The target is a MarR family transcriptional regulator.

Target sequence: MDAESLMKKYMVDDDSRKQAIFASIFVMQNKLQTTCDKLDPELTMKQWLLLAIADSVDETLTLTKLGELMGCSRQNVKKLAIALEKKGFIEIEQNEKDSRAICLVTKDRVQEYSKKVRGMQEKVLQLLFEDFTEKEVEQLFFGIMKLSIGIENVKNYVENNDVGE

Starting nanobody, numbered sequentially along the chain: EVQLVESGGGLVQAGGSLGLSCSASGLDFSSYTMGWYRQAPGKQREFVARIESDGSTNYADTVKGRFTISRDNAKNTVYLQMNSLKPEDTAVYYCSSKLLYSFRYWGQGTLVTVSS

Folding the sequences together gives this model.
Amino acid sequence: MDAESLMKKYMVDDDSRKQAIFASIFVMQNKLQTTCDKLDPELTMKQWLLLAIADSVDETLTLTKLGELMGCSRQNVKKLAIALEKKGFIEIEQNEKDSRAICLVTKDRVQEYSKKVRGMQEKVLQLLFEDFTEKEVEQLFFGIMKLSIGIENVKNYVENNDVGE
Amino acid sequence: EVQLVESGGGLVQAGGSLGLSCSASGLDFSSYTMGWYRQAPGKQREFVARIESDGSTNYADTVKGRFTISRDNAKNTVYLQMNSLKPEDTAVYYCSSKLLYSFRYWGQGTLVTVSS
């Protein structure tokens, strides 16, 4: 369903828009992942995301912290990290003082990979936002950040209400 | 095409000073976090200094008080002033640019040798 059809269908009220936005997050994630996985012969989108997060910060991050940043379990991060280590992008290291503090260290191959795919990634972003004004991008960015806070509210509700009974 | 080109490396006596610069092209320089990193032979690349788009700075503990990072957005250039140099500061120094949660751009590096 294209954006024009969604706009016509959900112009009526805010409750319809909120439902559409909620569902669209899952649908768009799936569509982006399926489309972009066809473009990169080396990494899946989830492997790419883990690597991009790890490369973007100056400190070494634990698997637990990476899971928080990626929105997935430490176990899922570990599976992605093992795949990346086999491909030569990272090393998995244990903290000498806390063996449960397993960390990722990015390797120089990340730089070679990023140079190779940079043109393709720039084009993808250009196409994704070509119908947006700068102000529309800014508004969307703040909206996404507010949803991030909203997700924490839902998490707190689930944790504080014994919904597993 | 984004390019980062370092210059100013060379041989300097311990206790001396050296200024590095990094010229950037192909990016909206004022929006990027700029940084300096170094790699000594046989060691991992390590953080030296970082300057944010708003001008705020961070330094590695090993260089605090001796090194100063600055930027000139009109010239698309980031600088590293290195004072009170020690032999352990010997390394290839790399310029880097980044935005949050994306891959960094790296320069080719400039060699700094500090003799005792």

All structures and binding changes here are a computational model's predictions, not experimental observations.

## Step 1: Y105F

It is Y105F that is being evaluated, and the result is predicted to bind about as tightly as the incumbent, our best design so far. The binder's Tyr105, in CDR3, lies against target Arg118, and phenylalanine keeps that contact. The hydroxyl seems dispensable here, but removing it gains nothing, so the starting design stays.

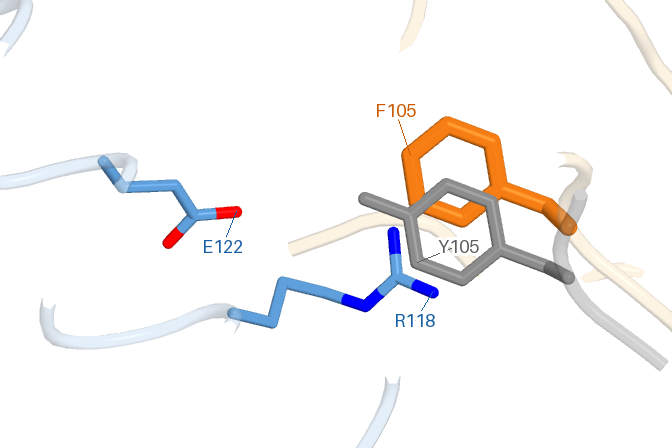
Y105F near target Arg118 and Glu122, with the old side chain gray, the new one orange and target residues blue. Throughout, dashed lines are the polar contacts of just the one model drawn; only those that persist from model to model count as bonds in the text.

## Step 2: K98H + F103D

Think of K98H + F103D as a large downgrade to predicted binding. Both edits are in CDR3. The binder's Lys98 hydrogen-bonds to the backbone of target Ser56 and forms a salt bridge with Asp58. Its Phe103 nestles among the target's helical residues Trp48, Leu51, Ala52, Asp55, Val110, Tyr113 and Ser114. The variant cannot be placed reliably. A carboxylate in that largely hydrophobic pocket is probably costly, although the histidine may contribute too.

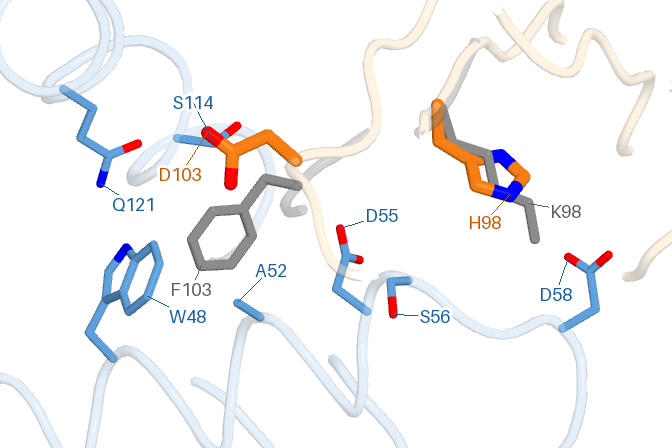
K98H + F103D laid onto the earlier pose, with target residues including Trp48, Asp55 and Asp58.

## Step 3: E52D + R104K

What E52D + R104K produces is essentially unaltered binding in the model. The binder's CDR2 position 52 has no consistent contact with either acid. In CDR3, Arg104 hydrogen-bonds to target Asp55 through its own backbone, reaches the backbones of Asp55 and Val57, and pairs with Asp58. Lysine keeps the Asp55 hydrogen bonds but drops the rest, and the binder's framework Tyr37 no longer rests against Asp58. These losses cost surprisingly little. Neither edit is kept.

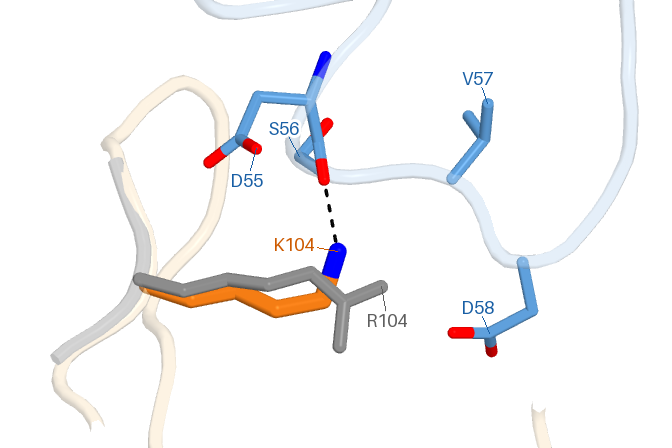
R104K beside target Asp55, Ser56, Val57 and Asp58.

## Step 4: F103Y

Here it is F103Y that is being evaluated, and the result is a far looser predicted binder than the incumbent. One added hydroxyl leaves the model without a dependable pose. I infer that the pocket around target Trp48, Leu51 and Tyr113 fits the binder's phenylalanine closely, with no room or hydrogen-bond partner for a polar tip. Phe103 stays.

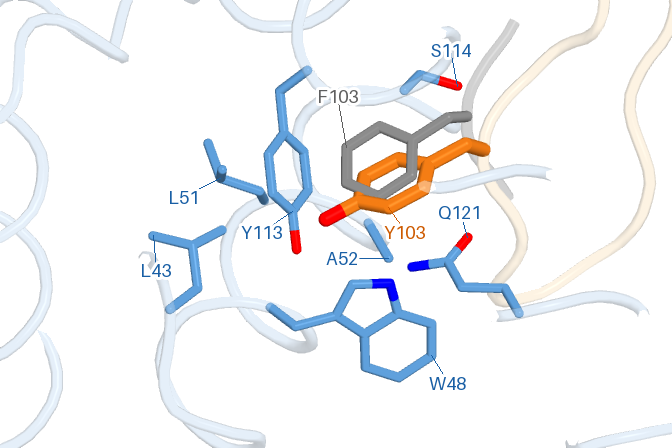
F103Y among target residues including Trp48, Leu51, Ala52 and Tyr113.

## Step 5: K98S + R104K

Think of K98S + R104K as an upgrade to predicted binding. The binder's Ser98 only grazes target Ser56, giving up the old lysine's hydrogen bond and its salt bridge to Asp58. Lys104, however, now pairs with Asp58 and hydrogen-bonds to the backbones of target Asp55, Ser56 and Val57, while its own backbone engages Asp55 and Arg118.

Lysine made fewer of these contacts in step 3, so shortening residue 98 may give it room or relieve crowding of positive charges. K98S is never tested alone, and the credit goes to the pair, which becomes the incumbent.

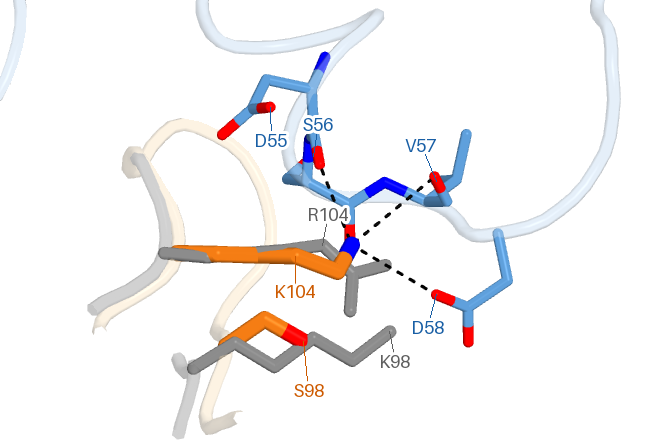
K98S + R104K beside target Asp55, Ser56, Val57 and Asp58.

## Step 6: L99S

What L99S produces is about the same predicted binding. The binder's Leu99, in CDR3, merely brushes target Ser56, as does serine. A hydrophobic side chain apparently adds little at this peripheral position, and the incumbent stands.

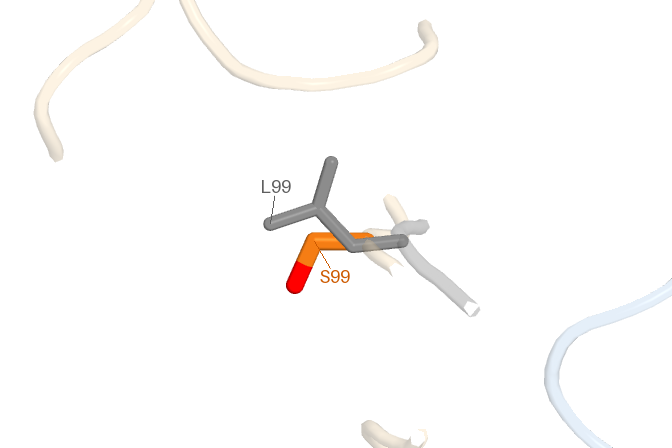
L99S, with no target residue close enough to be drawn.

## Step 7: F103V + K104M

Now it is F103V + K104M that is being evaluated, and it is expected to bind far more loosely than the incumbent. No reliable pose emerges. Valine is hydrophobic but probably too short to fill the pocket of the binder's Phe103. Methionine lacks the charged amine that Lys104 offers target Asp58 and the nearby backbone. Either could explain the loss, and both are discarded.

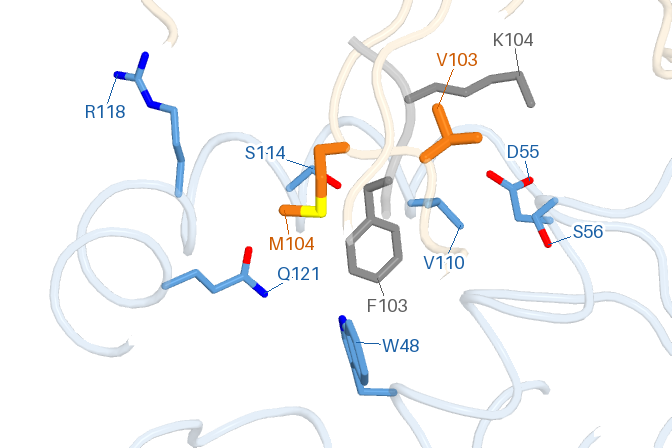
F103V + K104M near target residues including Trp48, Asp55, Val110 and Arg118.

## Step 8: S98N + Y101I

Think of S98N + Y101I as a downgrade to modelled binding. The binder's Asn98 gains a hydrogen bond to the backbone of target Ser56, while Lys104 loses its bond to the Val57 backbone. At CDR3 position 101, isoleucine touches target Ile53 just as tyrosine does. A branched side chain may cover that helix less well than a ring, but this step alone cannot separate the edits. Neither is kept.

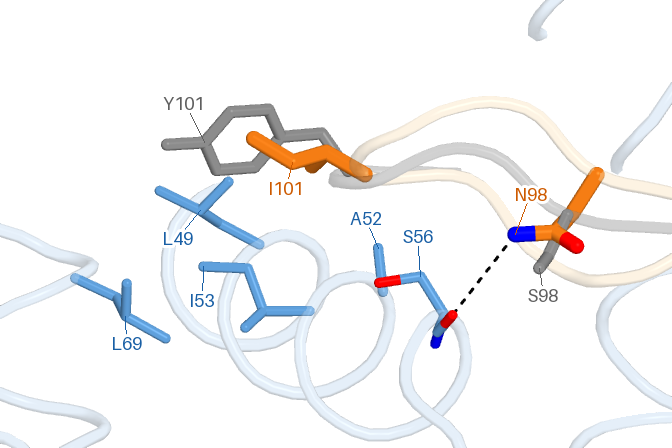
S98N + Y101I near target Leu49, Ala52, Ile53, Ser56 and Leu69.

## Step 9: S102I

What S102I produces is much weaker predicted binding. The binder's Ser102, in CDR3, sits in light contact with target Ala52, Asp55 and Ser56, and with isoleucine the pose becomes uncertain. Light contact need not mean spare room: a larger side chain may collide with the helix or distort the loop that presents Phe103. Serine stays.

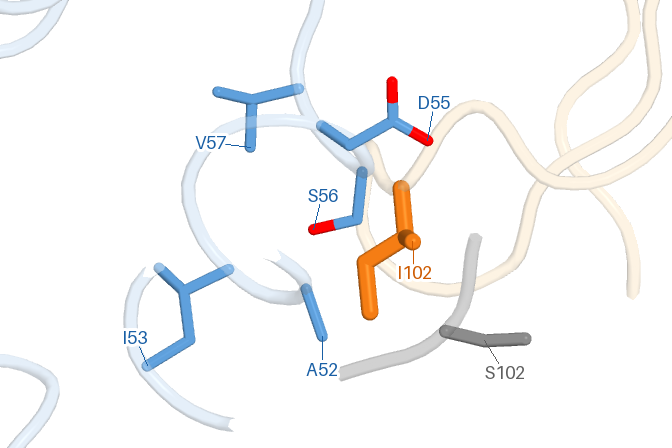
S102I laid onto the earlier pose, beside target residues including Ala52, Asp55 and Ser56.

## Step 10: S98N

It is S98N alone that is being evaluated, and it comes out about as tight as the incumbent in the prediction. As in step 8, the binder's Asn98 bonds to the target's Ser56 backbone while Lys104 lets go of Val57, apparently an even trade. That points to Y101I as the likely cause of the earlier loss, at least alongside Asn98. Ser98 remains.

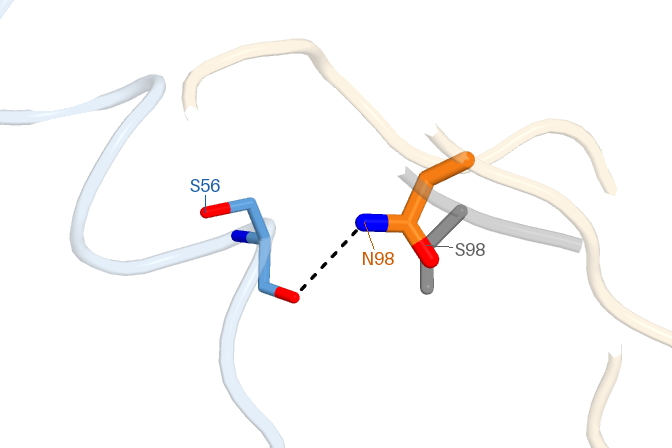
S98N beside target Ser56.

## Step 11: R50I + F103G

Think of R50I + F103G as a severe downgrade to predicted binding. The binder's Arg50, in CDR2, leans on target Asp58 and forms salt bridges with it and Glu59. Isoleucine offers those acids no polar partner, and glycine at 103 would leave the hydrophobic pocket empty. The model cannot settle on a pose, and the blame cannot be divided. The incumbent stays.

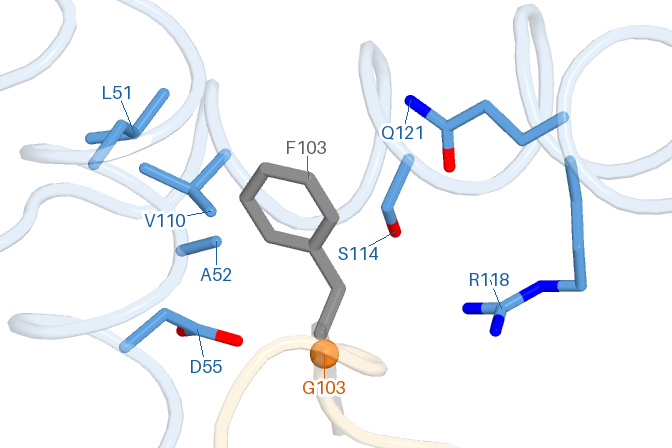
F103G laid onto the earlier pose, with target residues including Leu51, Ala52 and Val110.

## Step 12: L99T + F103H

What L99T + F103H produces is far weaker computed binding, with no trustworthy pose. The binder's Leu99 only skims target Ser56 and has already tolerated serine, so suspicion falls on position 103, though threonine is untested alone. Histidine is a ring, but a smaller and more polar one, probably ill suited to the target's pocket. Both edits are dropped.

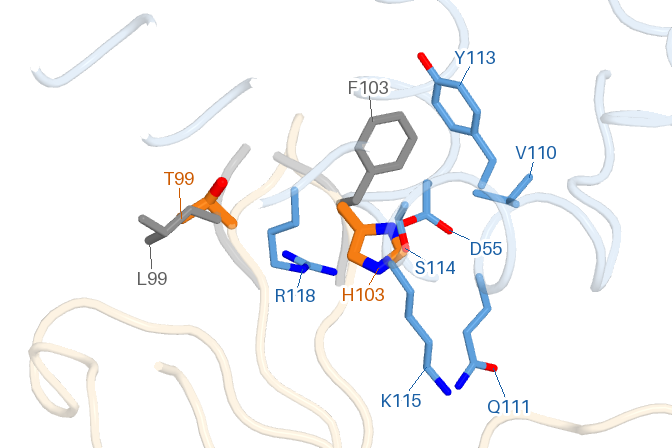
L99T + F103H laid onto the earlier pose, near target residues including Val110, Tyr113 and Ser114.

## Step 13: L99R + Y105F

This time it is L99R + Y105F that is being evaluated, and the result is a tighter predicted binder than the incumbent. The binder's Arg99 grazes target Ser56, much as leucine does. Phe105 stays against target Arg118 but lacks the hydrogen bond that Tyr105 makes in the incumbent. The binder also loses hydrogen bonds from the Lys104 backbone to Arg118 and from framework Arg45 to target Gln111.

The contacts do not explain the gain. Added positive charge might suit this acidic stretch of the target, but L99R is not isolated, and Y105F was neutral in a different background. The pair becomes the incumbent.

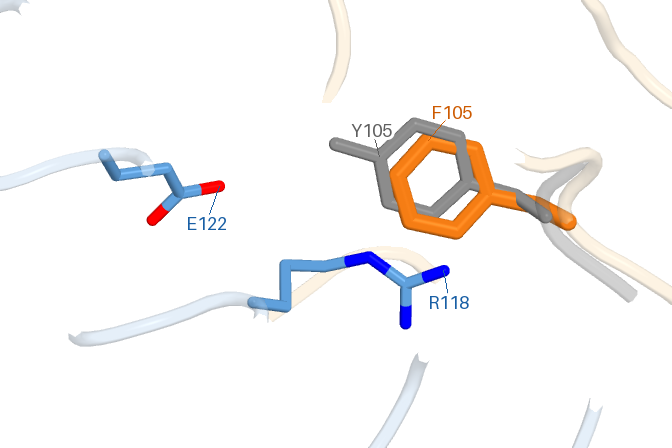
Y105F near target Arg118 and Glu122.

## Step 14: R50E + S102Y

Think of R50E + S102Y as a major downgrade to expected binding. Glutamate at binder position 50 replaces salt bridges to target Asp58 and Glu59 with likely repulsion. Tyrosine puts a large ring where the binder's Ser102 sits lightly against target Ala52 and Ser56, and where isoleucine already fared badly. No convincing pose remains, either edit could be responsible, and neither is kept.

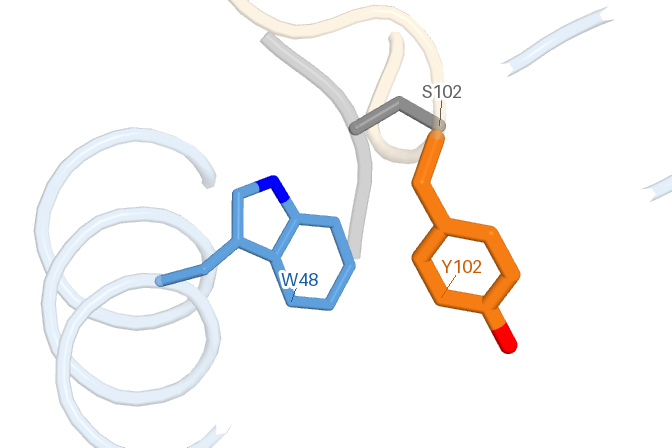
S102Y near target Trp48.

## Step 15: L100F + F103N

What L100F + F103N produces is much weaker binding in the model, which cannot place the variant with confidence. The binder's Leu100, in CDR3, only brushes target Ser56 and Val57, and the effect of a ring there cannot be separated out. Small, polar asparagine is the likelier problem, since it would hardly replace Phe103 against target Trp48 and Leu51. The incumbent stands.

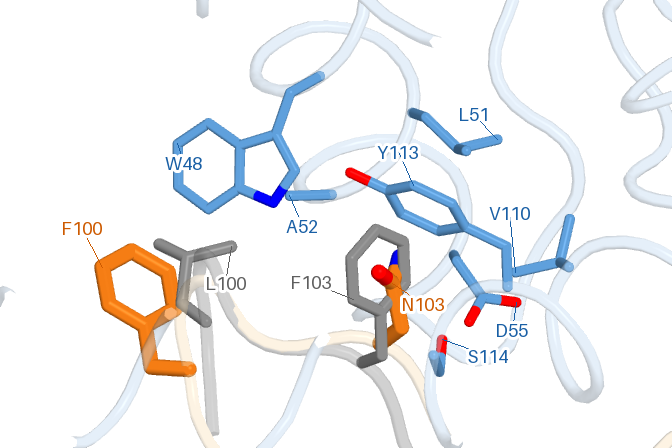
L100F + F103N near target residues including Trp48, Leu51 and Tyr113.

## Step 16: L100D + F105L

It is L100D + F105L that is being evaluated, and the result is a looser predicted binder than the incumbent. The binder's Asp100 loses leucine's light contact with target Ser56 and Val57 and brings negative charge toward an acidic region. Leu105 still meets target Arg118, but has no aromatic face to offer the arginine. Either change could be costly, and both are left behind.

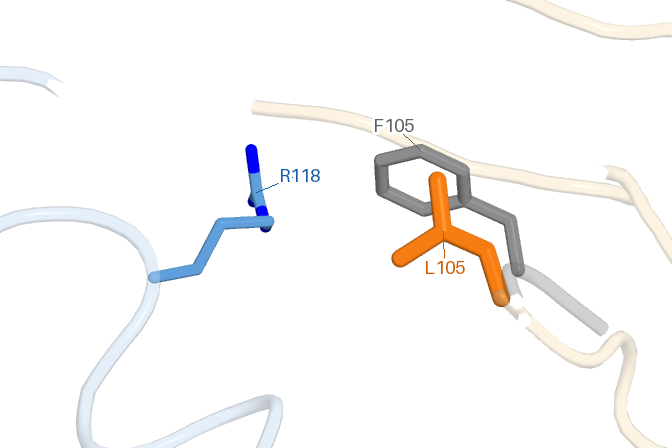
F105L beside target Arg118.

## Step 17: R50N

Think of R50N as an upgrade to predicted binding. The binder gives up Arg50's salt bridges to target Asp58 and Glu59, while Asn50 stays against Asp58 and hydrogen-bonds to it. The target's Ser56 backbone also changes partners, from the binder's Lys104 to Ser98.

This single edit shows that position 50 needs no positive charge. Perhaps a compact, neutral donor fits better beside an aspartate already paired with Lys104. Isoleucine and glutamate could not donate that bond, although both were tested with other edits. R50N joins the incumbent.

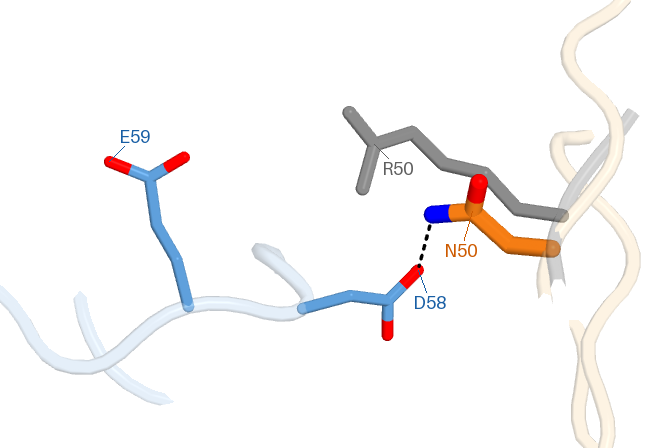
R50N beside target Asp58 and Glu59.

## Step 18: S102D + F103A

What S102D + F103A produces is far weaker predicted binding, and the pose is no longer dependable. Alanine would leave most of the Phe103 pocket unfilled. Aspartate at binder position 102 adds bulk and charge beside target Ala52 and Ser56, not far from acidic Asp55. Both are plausible causes, and neither is kept.

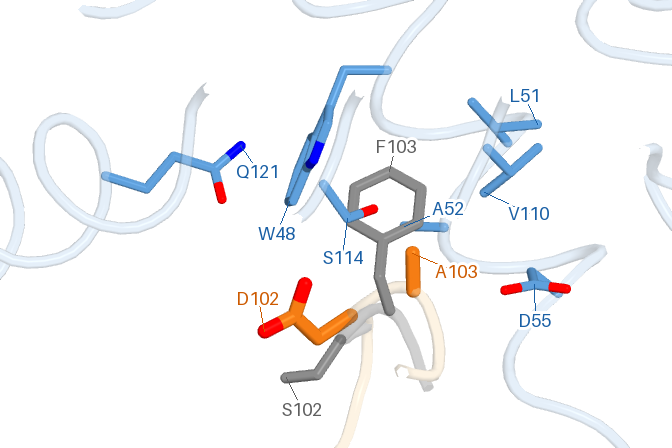
S102D + F103A near target residues including Trp48, Ala52, Asp55 and Val110.

## The best design and what the target wants

The best design is the incumbent from step 17, carrying R50N + K98S + L99R + R104K + Y105F. It is predicted to bind far better than the starting nanobody, with a confidently modelled interface.

Final sequence: EVQLVESGGGLVQAGGSLGLSCSASGLDFSSYTMGWYRQAPGKQREFVANIESDGSTNYADTVKGRFTISRDNAKNTVYLQMNSLKPEDTAVYYCSSSRLYSFKFWGQGTLVTVSS

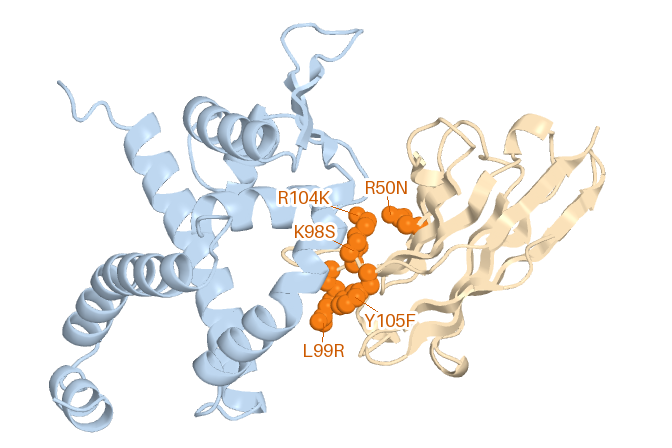
The final complex, with the target pale blue, the binder pale orange and the side chains that differ from the start as orange spheres.

Above all, the predictions favor phenylalanine at binder position 103, in the pocket lined by target Trp48, Leu51, Ala52, Val110 and Tyr113. Every variant replacing it fares far worse, though only tyrosine is tested alone. Next door, they favor a small serine at 102.

Around target Asp55 to Asp58, they favor well-placed hydrogen-bond donors over simply accumulating salt bridges. The binder's Lys104 supplies the charge, with a short polar residue at 98 and asparagine at 50, while framework Tyr37 and Phe47 also rest against Asp58.

At the edges, aromatic binder residues appear preferable: Tyr101 against target Leu49 and Ile53, and Phe105 against Arg118. Framework Trp106, never varied, meets target Gln111. Binder position 99 is permissive, accepting serine or arginine.

The predictions argue against altering Phe103 or enlarging Ser102 and, less directly, against removing the charge at 104 or bringing acidic side chains toward the target's Asp55, Asp58 and Glu59.